User: The target is a bacterial thioesterase domain-containing protein.

Target sequence: MNDADTRLVSVLDSIPYARFLGIKAELAGDEMTAVLPFAQHIVGNPMLPAIHGGVLGAFMEMTALAQLSVAAPMKRQPRTIDVSIEYLRSGRPQTTYARASIKKLGRRIANVHVEAWQETRSAPIATLRGLFLVAPSED

Starting nanobody, numbered sequentially like the target: QVQLVESGGGLVQPGGRLRLSCAASGFGGEFDALQWYRQSPGTERELVAAIIVATDKTDYGDSVKGRFTISRDNAKTTVYLEMNSLKPEDTATYYCSAETEYIIYWGRGTQVTVSS

Model: All structures and binding effects here are computed predictions; none is measured.

User: What do the nanobody mutations D59F, T100W and I104M do?

Model: The predicted effect is neutral, so the starting design remains the current lead. In CDR2, F59 gains contact with target I42. In CDR3, W100 loses a hydrogen bond to target K24, while M104 keeps backbone pairing with target A25 but not L27. The nanobody shifts position, and gains may offset losses.

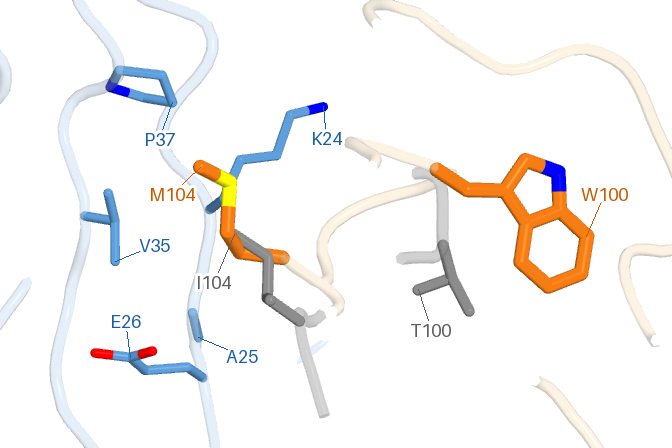
I104M and T100W near target K24, A25 and E26, with old side chains gray, new ones orange and target residues blue. Here and below, any dashes link polar atoms that lie close in one sampled model; the text counts only contacts that most of the models share.

User: What about E99W, I103Y and Y105A, all in CDR3?

Model: The calculation strongly disfavors them and finds no reliable binding arrangement. In the current lead, E99 forms a salt bridge with target K24, I103 rests against target D5, L8, V9 and L27, and Y105 hydrogen-bonds to D5. Disturbing any of these could be responsible.

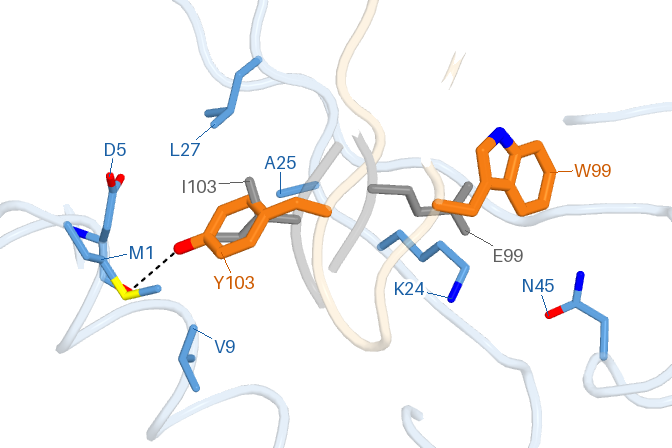
I103Y and E99W with target D5, V9, K24 and L27.

User: And D59E with I103L?

Model: The prediction is essentially unchanged, and neither is kept. L103 meets the same target residues as isoleucine, suggesting that this largely hydrophobic patch accepts a similar aliphatic side chain. E59 only grazes target I42.

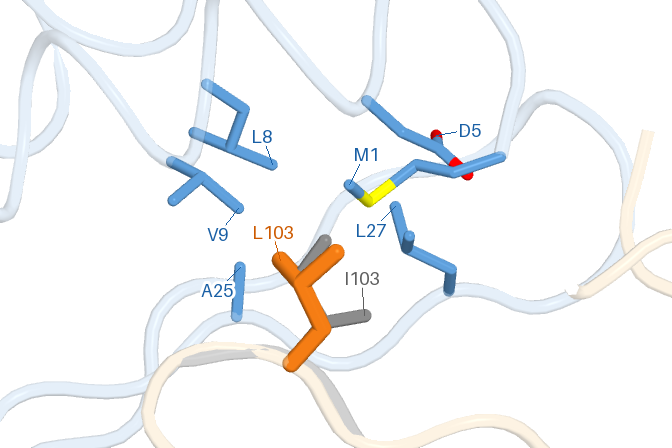
I103L beside target D5, L8, V9 and L27.

User: How do D59N and Y105F fare?

Model: Their predicted effect is negative. Position 59 has no lasting target contact before or after. Lacking the hydroxyl, F105 gives up the hydrogen bond to target D5, and it no longer rests on L27. That is the likelier cause, though this round does not isolate it.

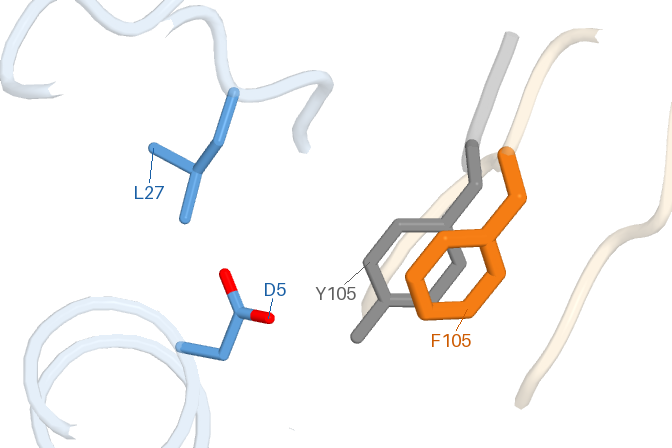
Y105F with target D5 and L27.

User: Next, E30R in CDR1 with I104R?

Model: This pair is favored by the calculation and becomes the current lead. R104 preserves backbone pairing with target A25 and L27 and lies against E26, whose negative charge plausibly suits arginine. R30 has no consistent contact. Nanobody V2 gains a hydrogen bond to target D5, while the bonds from E99 and T100 to target K24 disappear. Neither mutation can take sole credit.

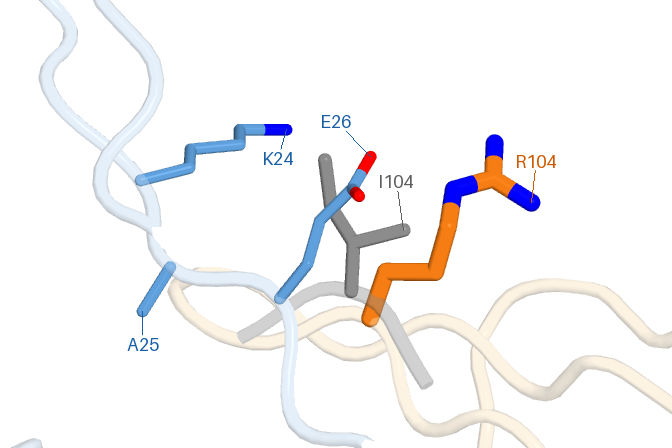
I104R beside target K24, A25 and E26.

User: What happens with Y102I and I103W?

Model: The predicted effect is strongly negative, with no dependable complex. Y102 had lain against target V9, L12 and D13, hydrogen-bonding to D13, with I103 against L8, V9 and L27. Isoleucine may cover the first surface poorly, and tryptophan may crowd the second.

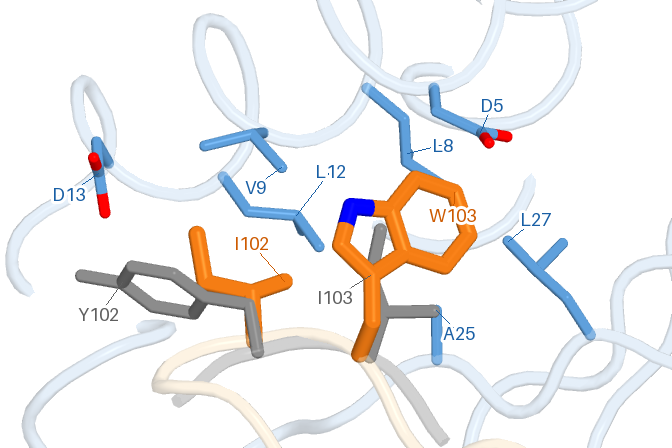
I103W and Y102I among target L8, V9, L12, D13 and L27.

User: How about Y102F with Y105R?

Model: The calculation has no real preference, so the current lead stands. F102 loses the hydrogen bond to target D13 and the V9 contact but reaches R19. R105 adds a salt bridge to target D5 and a hydrogen bond to the G29 backbone. Bonds to target K24 return while nanobody V2 lets go of D5, so the changes may cancel.

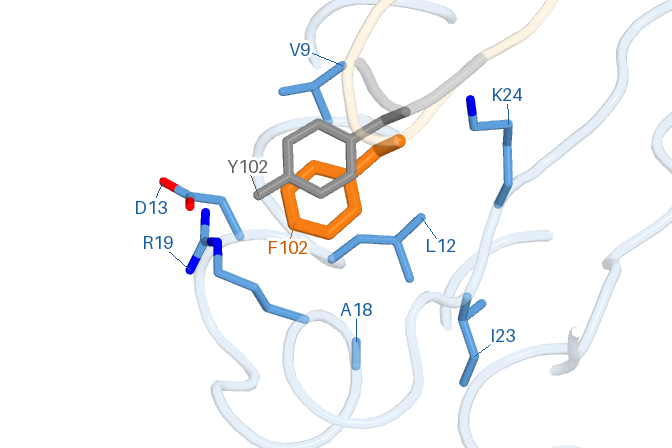
Y102F beside target V9, L12, D13 and R19.

User: And Y102F with R104K?

Model: That combination is disfavored by the calculation. F102 again trades the target D13 hydrogen bond for contact with R19. K104 retains arginine's contacts with target A25, E26 and L27, so the contacts do not readily explain the drop. Positive charge alone may not be enough at 104.

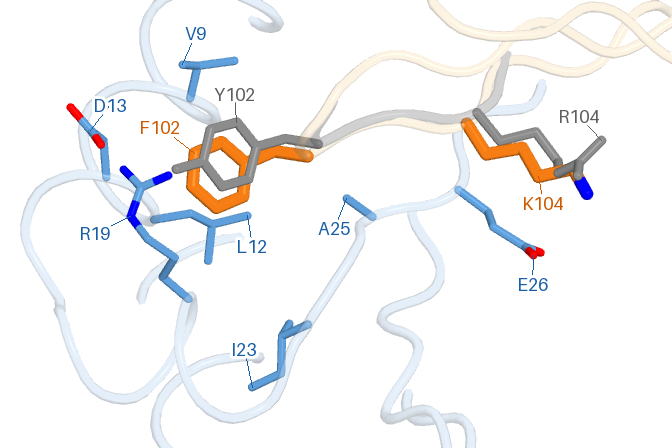
Y102F and R104K with target L12, D13, R19 and E26.

User: What do G28L, E101D and Y102F do together?

Model: They have a negative predicted effect. L28 in CDR1 makes no stable target contact. Where E101 only brushed target K24, D101 hydrogen-bonds to it and forms a salt bridge with R19. However, F102 lacks the target D13 hydrogen bond, and nanobody V2 and W106 lose theirs to target D5 and L27. Those losses may outweigh the gains.

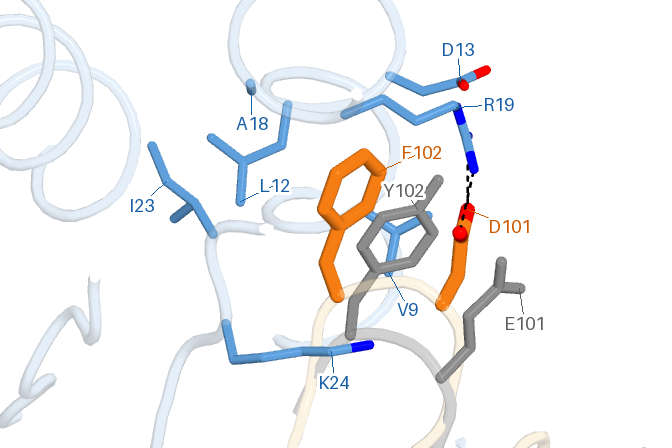
Y102F and E101D near target D13, R19 and K24.

User: What about Y102S and R104H?

Model: Both together are heavily disfavored, and the calculation settles on no credible complex. Serine is probably too small to replace the ring against target V9, L12 and D13. Histidine is shorter than arginine and mostly uncharged, so it may suit target E26 less well.

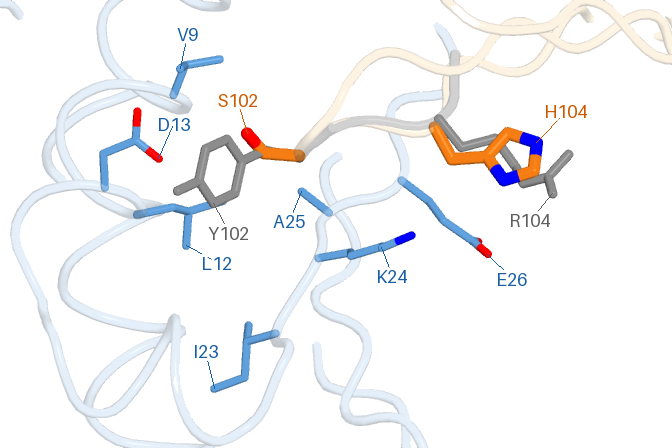
Y102S and R104H with target V9, L12, D13 and E26.

User: And R104L with Y105F?

Model: Here the predicted effect is sharply negative, again without a reliable arrangement. R104 had lain against target E26 and Y105 against target D5 and L27. Both replacements are nonpolar, which plausibly leaves those acidic residues without good partners.

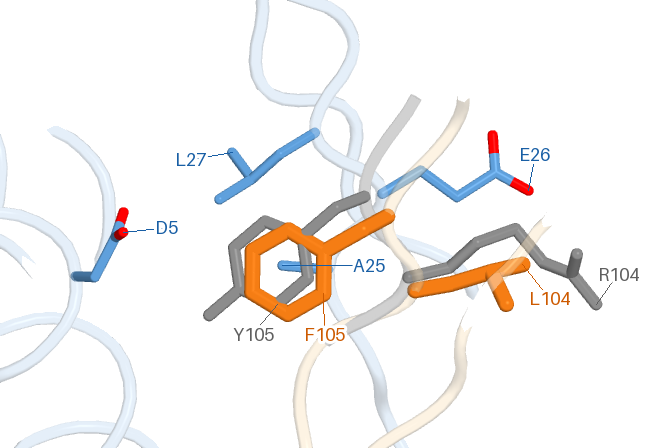
R104L and Y105F near target D5, E26 and L27.

User: What comes of G28D and R104I?

Model: The calculation disfavors the pair. D28 has no regular target contact. I104 lies against target K24 and E26 but loses backbone pairing with L27, and nanobody Y105 leaves D5 and L27. Restoring the original isoleucine while R30 remains suggests that arginine at 104 matters, although G28D clouds the comparison.

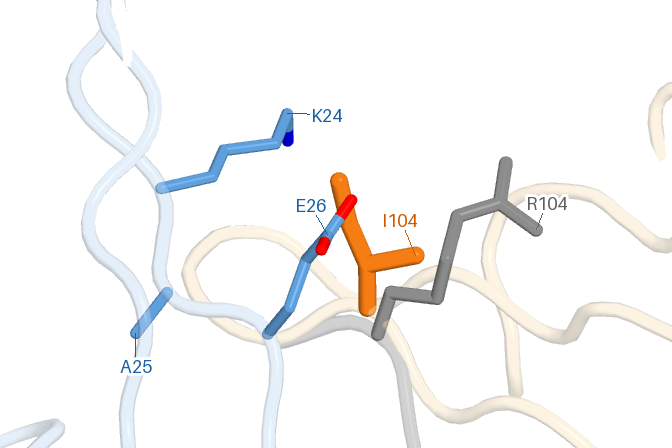
R104I beside target K24, A25 and E26.

User: How does T100G fare with Y102F and Y105R?

Model: The predicted effect is positive, and all three enter the current lead. G100 hydrogen-bonds through its backbone to target K24, which T100 only skimmed. F102 lies against target L12, D13, A18 and R19, while R105 bonds to D5 and G29. Nanobody R30 now reaches target D3, D5 and T6, forming a salt bridge with D3. Since Y102F with Y105R was neutral, glycine makes the difference in this setting, perhaps by letting the loop settle more comfortably.

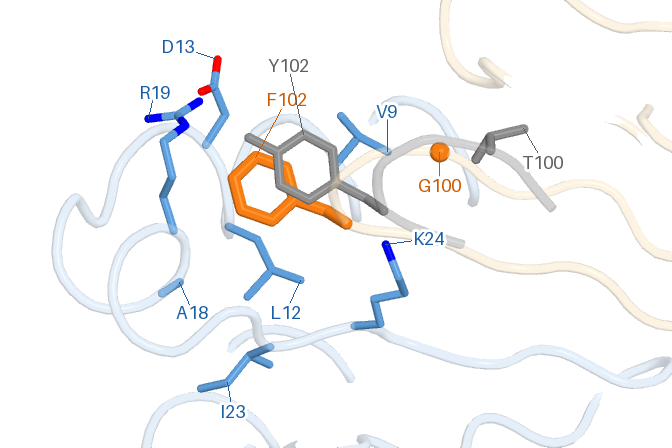
Y102F and T100G near target L12, D13, R19 and K24.

User: What about R30K, G100D and R105E?

Model: They are strongly disfavored by the calculation, which yields no trustworthy complex. E105 replaces the salt-bridge partner of target D5 with a like charge, a likely source of repulsion. D100 removes glycine's flexibility near target K24, and K30 may not reproduce arginine's bonds to target D3 and T6. Their shares cannot be separated.

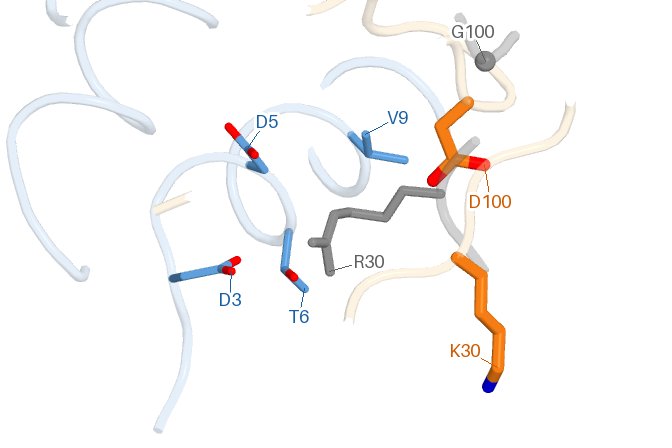
R30K and G100D, overlaid on the earlier design's pose, near target D3, D5, T6 and V9.

User: And R30T, E101Q and I103K?

Model: A large negative effect is predicted, with no convincing placement. T30 and Q101 lack the charges behind the salt bridges to target D3 and R19. K103 brings a charge to where isoleucine meets target L8, V9 and L27, which is probably costly.

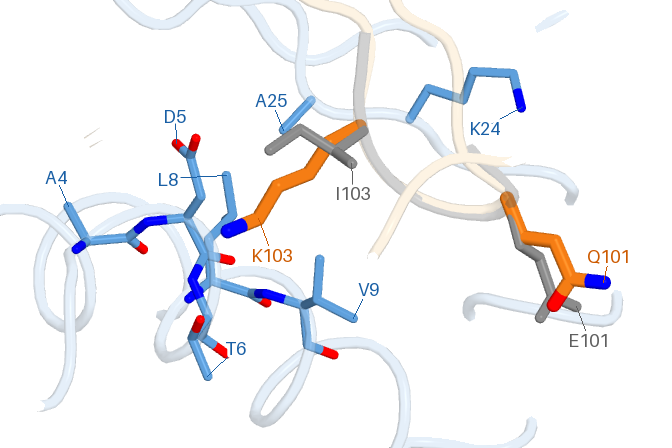
E101Q and I103K, overlaid on the earlier design's pose, near target L8, V9 and K24.

User: What do G28L and E101D do to the current lead?

Model: The calculation favors them, and both are carried forward. L28 has no persistent target contact. D101 keeps glutamate's salt bridge to target R19 but sits near the like-charged D13, so the contacts do not explain the gain. These mutations were part of a disfavored set before G100 and R105 were present, suggesting that context matters.

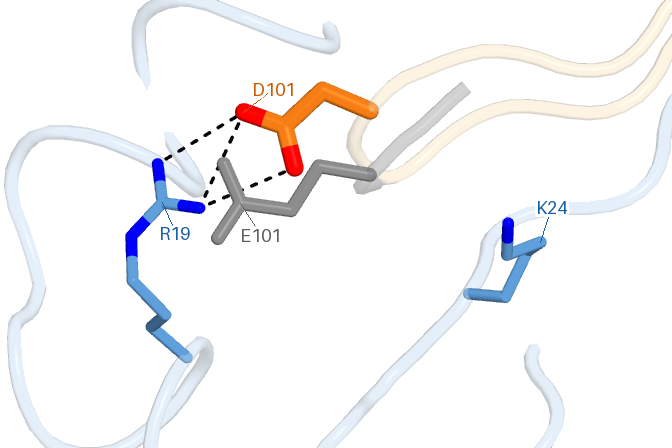
E101D with target R19 and K24.

User: Which design is best overall, and what does this target want?

Model: The best carries G28L, E30R, T100G, E101D, Y102F, I104R and Y105R. It is predicted to be far better than the start, with a confidently modelled interface.

Its sequence is: QVQLVESGGGLVQPGGRLRLSCAASGFLGRFDALQWYRQSPGTERELVAAIIVATDKTDYGDSVKGRFTISRDNAKTTVYLEMNSLKPEDTATYYCSAEGDFIRRWGRGTQVTVSS

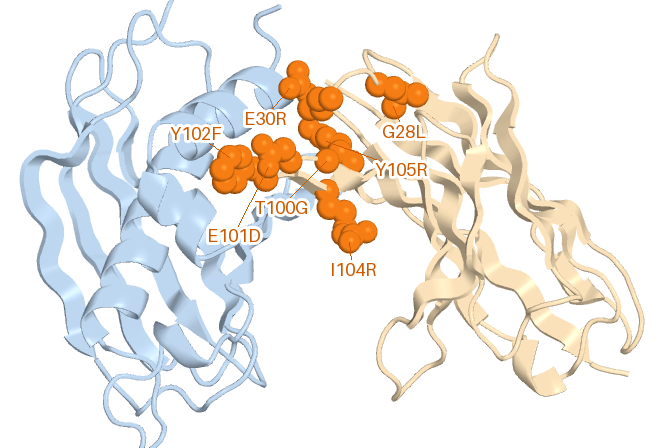
The whole final complex, with the target pale blue, the nanobody pale orange and side chains that differ from the start as orange spheres.

The predictions favor an interface carried by CDR3, with the backbone of nanobody residues 102, 104 and 106 pairing with target A25 and L27. At its center they prefer an aromatic ring at 102, against target L12, D13 and R19, and isoleucine or leucine at 103, against target L8, V9 and L27.

Around that core they favor complementary charges: arginine at 104 for target E26, arginine at 105 for target D5, and acidic residues at 99 and 101 for target K24 and R19. Glycine suits position 100, and R30 adds contact with target D5 and T6.

The predictions argue against removing the ring at 102, placing bulk or charge at 103, replacing R104, or using a nonpolar or acidic residue at 105. These cautions are inferences, because each such mutation came with others.